The starting design is a helical minibinder of 63 residues, modelled against a non-specific serine/threonine protein kinase from the TACK group of archaea.

Starting design: MSKLTRDWLALRAIQKFDSIFEEYVDELTLEEVSEFAESVVEEAKDELIKEEAKSFLEAFLKR

Target: MKLIKKGAEGDLFLTKWNDQKAILKERKQKNYRNSELDNRIRKQRTIRESEIISEVKSFGISSPLVFFVDTKKCIIIMQYISGTLIHELPKSKLILNCKKIGKIVGTMHKNGIMHGDLTTSNFILSNNKIFVIDFGLAIRTRKPEDHAVDLRLFKEILNSAHASEMKKAWANFLDGYRTIVGASKFNKVSNLVSIIESRGRYATVV

Structure prediction before any mutation:
Amino acid sequence: MKLIKKGAEGDLFLTKWNDQKAILKERKQKNYRNSELDNRIRKQRTIRESEIISEVKSFGISSPLVFFVDTKKCIIIMQYISGTLIHELPKSKLILNCKKIGKIVGTMHKNGIMHGDLTTSNFILSNNKIFVIDFGLAIRTRKPEDHAVDLRLFKEILNSAHASEMKKAWANFLDGYRTIVGASKFNKVSNLVSIIESRGRYATVV
Amino acid sequence: MSKLTRDWLALRAIQKFDSIFEEYVDELTLEEVSEFAESVVEEAKDELIKEEAKSFLEAFLKR
């Protein structure tokens, strides 16, 4: 079992499940926390993440298949996705795939899921499918203001990491999103994104 | 701003502060830890999120 990534919302390990490559996500104890509080936090987040990963698959979204969940050890074992991060694609491929990402995000929002961490590193292009990963901050909400936060996160990543392609990529994303959620929802969410941008500070964390 | 968005923002802030706390705790002051915990408690609506933020201060004081 090999550590791939260390993070506040859990560590990722490359492992095997029934002789297949798999990802193990573990939320380790934080020894500086009260142990009862720590267990409640880790258990709640592990359960919610695993449920949302599986739930979005029922909407037709490509997400990792969850193989096993240990709610006491706070472990999720799930499908390894082999492919290229959207973050690492050439400019033209990134721009083109942003329409598909918009449709995926629209599908999540239409079904009451906010991803909560929409970065181009949380989408994997694999065999012409886009997989969505890392639901560690995902929540169930149908509120347009929450959905607008999701869109603002994606826009910020395009501005900061993909500045030269941002304008075209964002336009393609919005086109895909509107196709799924419809003009009325799109207009409402877009207005809320503008409001969030005018305030700035609520979209930026410490 | 919805209650869920407030709690989401608080969780994201905690996520970033947790990384700083784990790696650089010796470079933090009591004032910095206290101000962080207080800001989350004021913003968040979820009691578990508030308890999580307070845990940084409690751990810092026990050092």

The binder sits on the kinase through helices 1 and 3. Near its N terminus, S2 and T5 hydrogen-bond to target D146, and W8 lies among target M114, G116, V149 and L153. Farther along, helix 1 meets target A8, E9, K30 and Y32. Helix 3 also touches target Y32, along with R33 and the helix running from L37 to R45. All structures and changes in binding here come from computation, not experiment.

Each candidate is made from the parent, the best design up to that point, and compared with it.

## Candidate 1: F36W

Binder F36, in helix 2, has no lasting contact with the target. What does the larger ring of F36W do?

Prediction: The candidate ranks about the same, and the parent stays. W36 also lacks a lasting contact, though binder E22 gains a salt bridge to target K6. The position seems to tolerate a bigger aromatic without profiting from it.

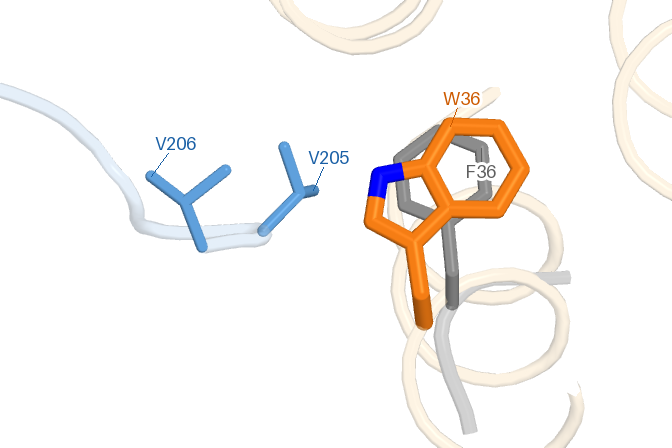
F36W is shown near target V205 and V206, with the old side chain gray, the new one orange and target residues blue. Throughout, dashed lines are the polar contacts of just the one model drawn; the discussion ignores those that don't recur across predictions.

## Candidate 2: F21W

Binder F21, in helix 1, rests against target Y32. How does F21W fare?

Prediction: It ranks better and becomes the parent. W21 keeps the contact with target Y32 and adds a hydrogen bond to target N31. Elsewhere, binder Q15 reaches target L137, and binder E22 pairs with target K28. Tryptophan probably suits this loop because it offers both an aromatic face and an NH donor.

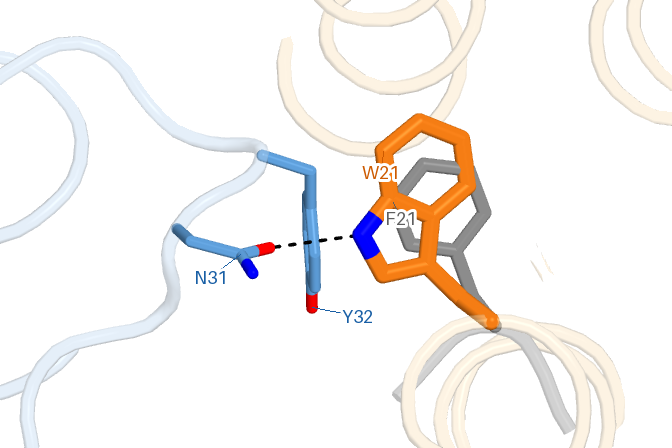
F21W is shown with target N31 and Y32.

## Candidate 3: V40I

Binder V40, in helix 2, makes no regular target contact. Does the extra carbon of V40I matter?

Prediction: The design ranks worse, so valine stays. I40 makes no regular contact either, but the pose shifts: binder D18 trades its salt bridge with target K30 for target R33 and R45, and binder Q15 leaves target A8. The added bulk may disturb how the binder's helices fit together.

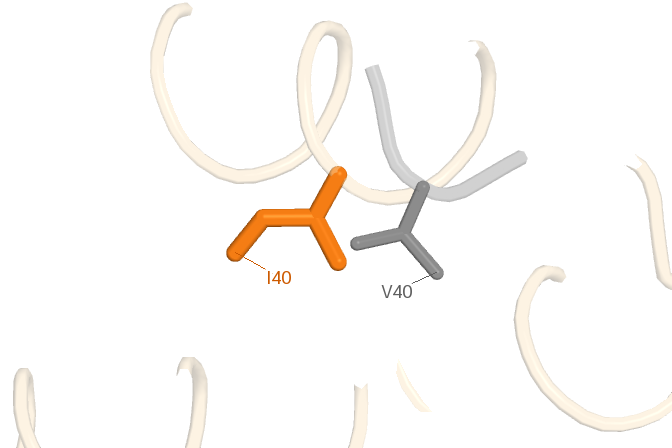
V40I is shown with the old binder laid onto the new pose and no target residue near enough to draw.

## Candidate 4: S2L

Binder S2, in the opening loop, touches target E145 and hydrogen-bonds to target D146. What follows from S2L?

Prediction: Leucine ranks worse and is dropped. L2 holds neither contact, and the binder shifts. Its W8 gains target I139 but loses target L153 and the hydrogen bond to the G116 backbone. The serine hydroxyl likely helps secure this end to the acidic patch, which a hydrocarbon side chain cannot do.

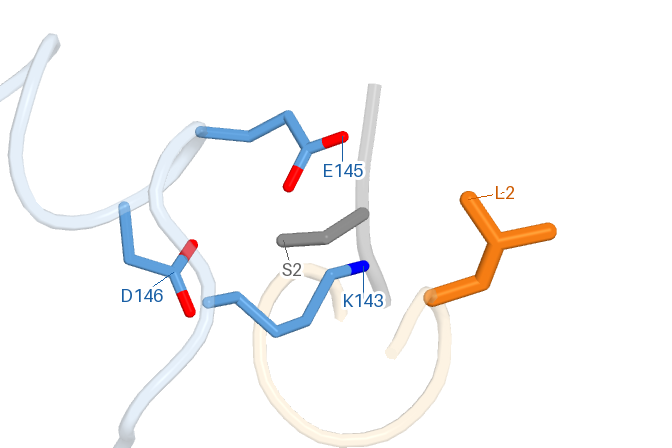
S2L is shown with target K143, E145 and D146.

## Candidate 5: L48Y

In the parent, L48 of helix 3 lies against target I41. Where does L48Y rank?

Prediction: It ranks worse, and leucine is retained. Y48 lies against target R40 instead of I41. Leucine against isoleucine is a natural hydrophobic match, which the longer, more polar tyrosine apparently fails to replace.

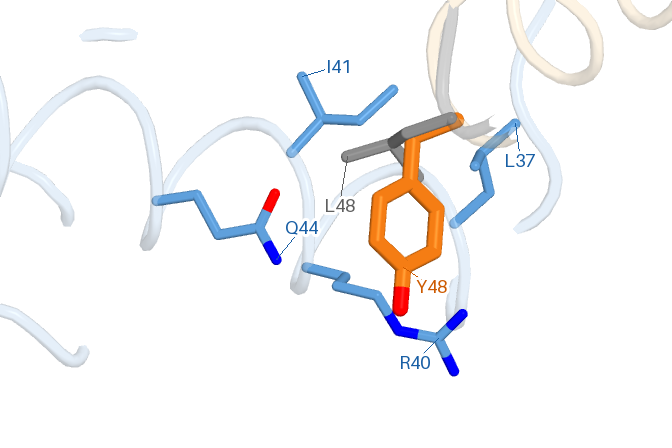
L48Y is shown with target L37, R40, I41 and Q44.

## Candidate 6: F36I

Binder F36 still has no lasting target contact. What happens when F36I replaces its ring with a branched chain?

Prediction: This candidate ranks worse and is set aside. I36 finds no steady partner on the target, and the pose moves. Binder W8 loses its hydrogen bond to target G116, and binder D18 switches from target K30 to R33. Since tryptophan is tolerated here, a large aromatic may support the binder's own fold.

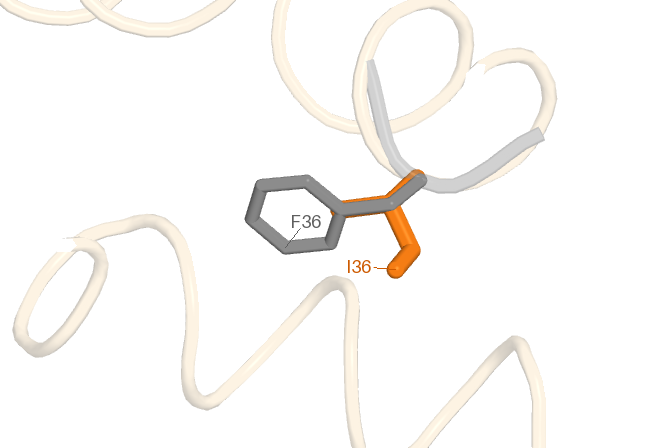
F36I is shown with the old binder overlaid on the new pose and no target residue within drawing range.

## Candidate 7: F56L

Binder F56, in helix 3, presses against target Y32. How does F56L compare?

Prediction: It ranks worse, so the parent keeps F56. L56 still touches target Y32, but binder S55 no longer does, and binder D18 again moves from target K30 to R33. Leucine preserves the hydrophobic character, which suggests that the size or aromatic face of phenylalanine matters too.

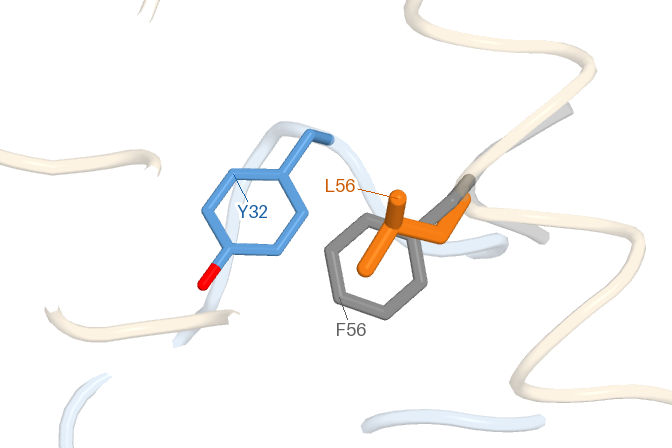
F56L is shown beside target Y32.

## Candidate 8: E51M

Binder E51, in helix 3, lies along target L37 and forms a salt bridge with target R40. What is the effect of removing its charge with E51M?

Prediction: The ranking is essentially unchanged, and E51 stays. M51 keeps the contact with target L37 without the salt bridge, and binder E22 loses its pairing with target K28. The charge looks dispensable when a long hydrophobic chain covers that leucine.

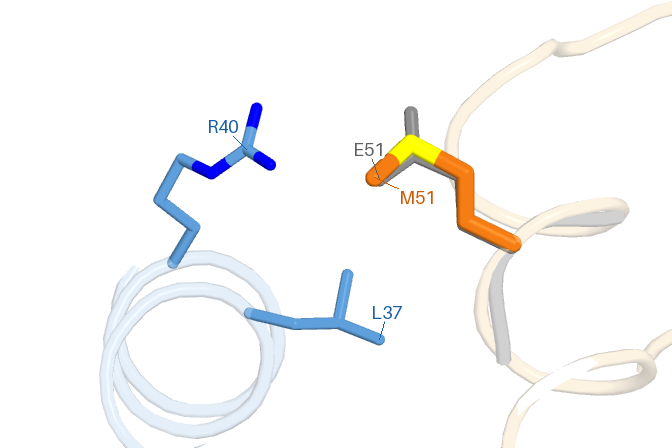
E51M is shown with target L37 and R40.

## Candidate 9: E52W

Binder E52, in helix 3, forms salt bridges with target R33 and R45, hydrogen-bonds to target Y32 and touches target I41. What does E52W bring?

Prediction: The candidate ranks far worse and is discarded. It cannot be placed reliably on the target, so its contacts are unknown. A bulky neutral ring presumably fits poorly where the arginines favor a carboxylate.

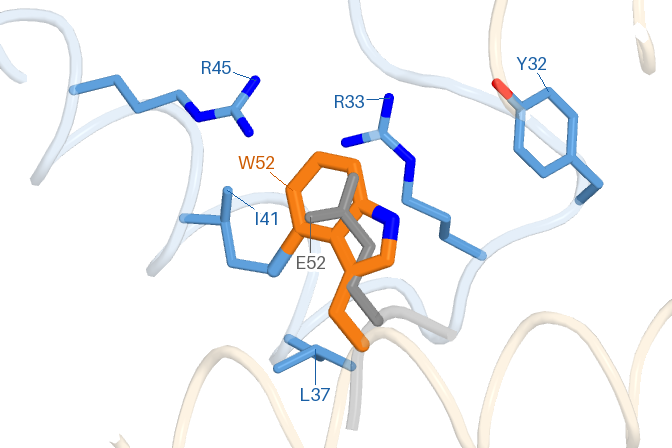
E52W is shown with target Y32, R33, L37, I41 and R45.

## Candidate 10: E51N

Binder E51 still meets target L37 and R40. How does the shorter, neutral side chain of E51N do?

Prediction: It ranks far worse, and the parent stands. No trustworthy pose emerges. Lost charge alone is an unlikely cause, because methionine is tolerated. Asparagine may be too short and polar to cover target L37, and it is also less favorable in a helix.

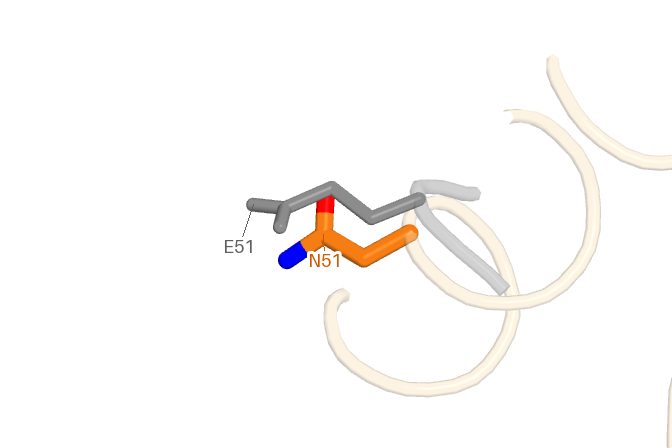
E51N is shown with the old binder laid onto the new pose and no target residue close enough to include.

## Candidate 11: L9Y

In the current parent, L9 of helix 1 has no persistent target contact. What comes of L9Y?

Prediction: Tyrosine ranks better and is carried forward. Y9 reaches V206 at the target's C terminus, and binder S2 gains a backbone hydrogen bond to target E145. The longer reach may help in this parent, though the gain could also come from the adjustment at S2.

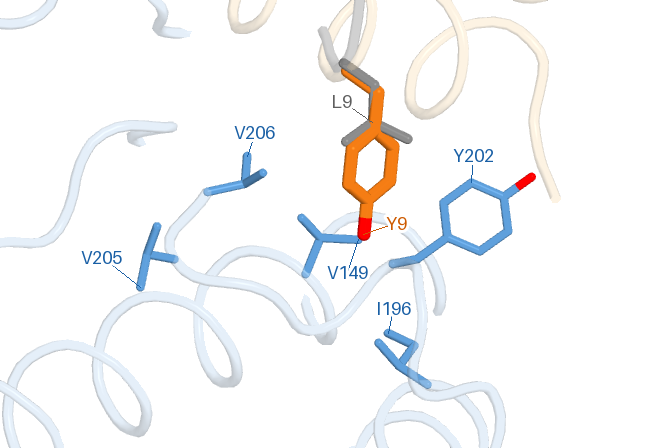
L9Y is shown with target V149, I196, Y202, V205 and V206.

## Candidate 12: D18S

Binder D18, in helix 1, touches target A8, forms a salt bridge with target K30 and hydrogen-bonds to target Y32. Where does D18S land?

Prediction: It ranks better and takes over as parent, despite giving up the salt bridge. S18 sits against target Y32, and binder E52 now nestles against that residue too, while binder S2 loses its backbone hydrogen bond to target E145. A small neutral residue may let the binder close more snugly around the tyrosine.

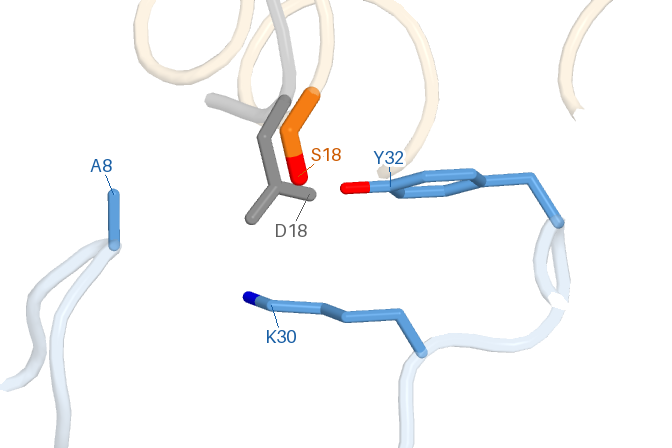
D18S is shown with target A8, K30 and Y32.

## Candidate 13: F56V

Binder F56 continues to lean on target Y32. What does F56V do in this parent?

Prediction: Valine ranks far worse and is not kept. V56 touches target Y32 and makes a backbone-to-backbone hydrogen bond with it, and binder S18 gains a hydrogen bond there too. However, binder E52 loses its hold on that tyrosine, and binder S55 no longer rests against it. Together with F56L, this suggests that smaller aliphatic side chains cannot maintain the surrounding fit.

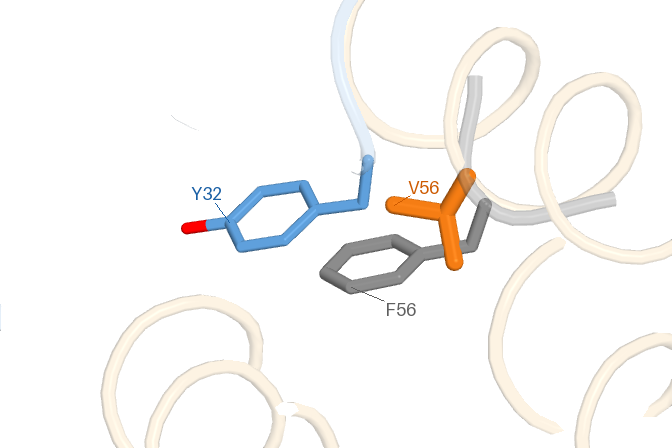
F56V is shown next to target Y32.

## Candidate 14: W21N

Binder W21 hydrogen-bonds to target N31 and lies against target Y32. Asparagine can also donate a hydrogen bond, so how does W21N rank?

Prediction: Far worse, and tryptophan remains. The binder's placement becomes too uncertain for contacts to be read. Phenylalanine and tryptophan both cover target Y32, so the aromatic surface is probably the main requirement, with the hydrogen bond a bonus.

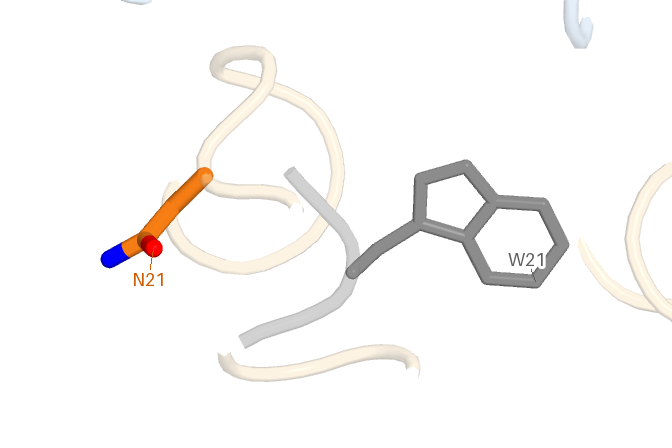
W21N is shown with the old binder superimposed on the new pose and no target residue near enough to appear.

## Candidate 15: L4A

Binder L4, early in helix 1, contacts target I139. What results from shortening it with L4A?

Prediction: The design ranks better and is the new parent. A4 only grazes target I139, T141 and D146, while binder W8 now reaches target I139. Binder R12 leaves target L137, and binder E22 loses target K28. Alanine may give W8 room to settle while also favoring the helix.

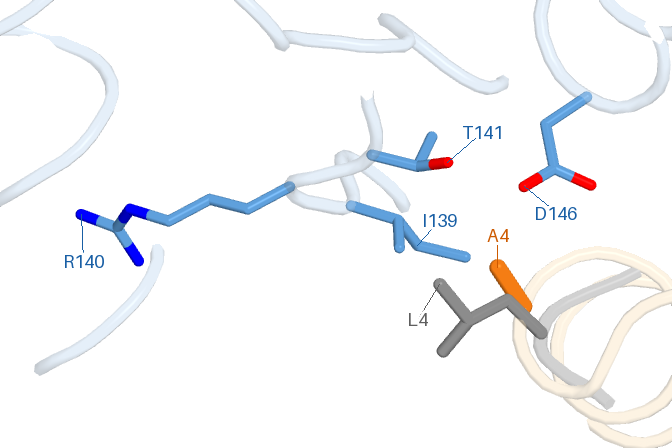
L4A is shown with target I139, R140, T141 and D146.

## Candidate 16: Y9L

Binder Y9 now makes only light contact with target V149, R152 and I196. What happens when Y9L restores leucine?

Prediction: The two rank about level, so Y9 stays. L9 brushes target A203 and V206, and binder T5 loses contact with target V149. Tyrosine's earlier advantage seems to depend on the rest of the binder, which has since acquired D18S+L4A. The contacts do not clearly explain why.

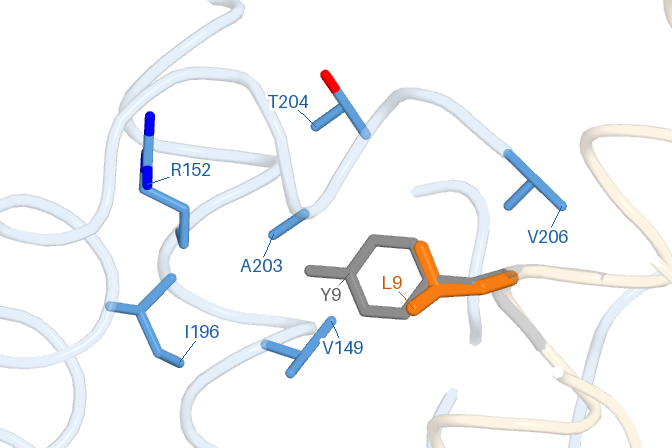
Y9L is shown with target V149, R152, I196, A203, T204 and V206.

## The best design and what the target favors

The best design carries L4A+L9Y+D18S+F21W. It ranks far better than the start in predicted binding, and its interface is modelled with confidence.

Final design: MSKATRDWYALRAIQKFSSIWEEYVDELTLEEVSEFAESVVEEAKDELIKEEAKSFLEAFLKR

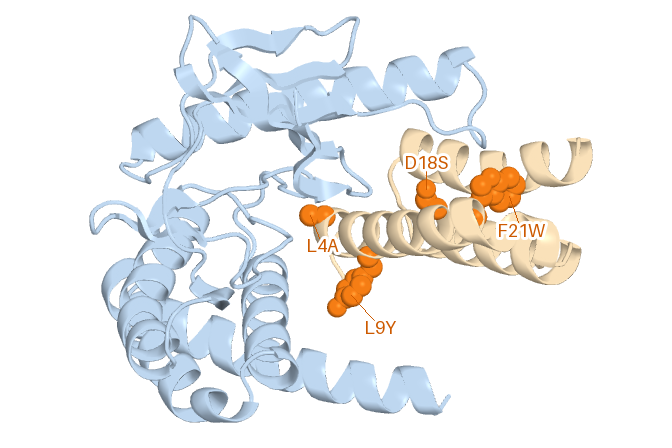
The whole final complex is shown with the target pale blue, the binder pale orange and the side chains that differ from the start as orange spheres.

The predictions favor a binder that surrounds target Y32, here with S18, W21, E52, S55, F56 and A59. They prefer aromatics at binder positions 21 and 56, with tryptophan at 21 also reaching target N31, and small, neutral serine over aspartate at 18.

On helix 3, they favor glutamate at 52 for target R33 and R45, leucine at 48 for target I41, and a long side chain at 51, either glutamate or methionine, for target L37.

Near the binder's N terminus, they favor serine at 2 beside target D146 and alanine at 4, while the preference for tyrosine at 9 depends on context. Binder T5, W8, L11, Q15 and E22 also carry the modelled interface, but no candidate tests them.

The predictions argue against shrinking the aromatics at binder positions 21 and 56, placing bulky rings at 48 or 52, and using asparagine at 51 or leucine at 2. They also disfavor isoleucine at 36 or 40, where an edit away from the interface can shift the whole pose.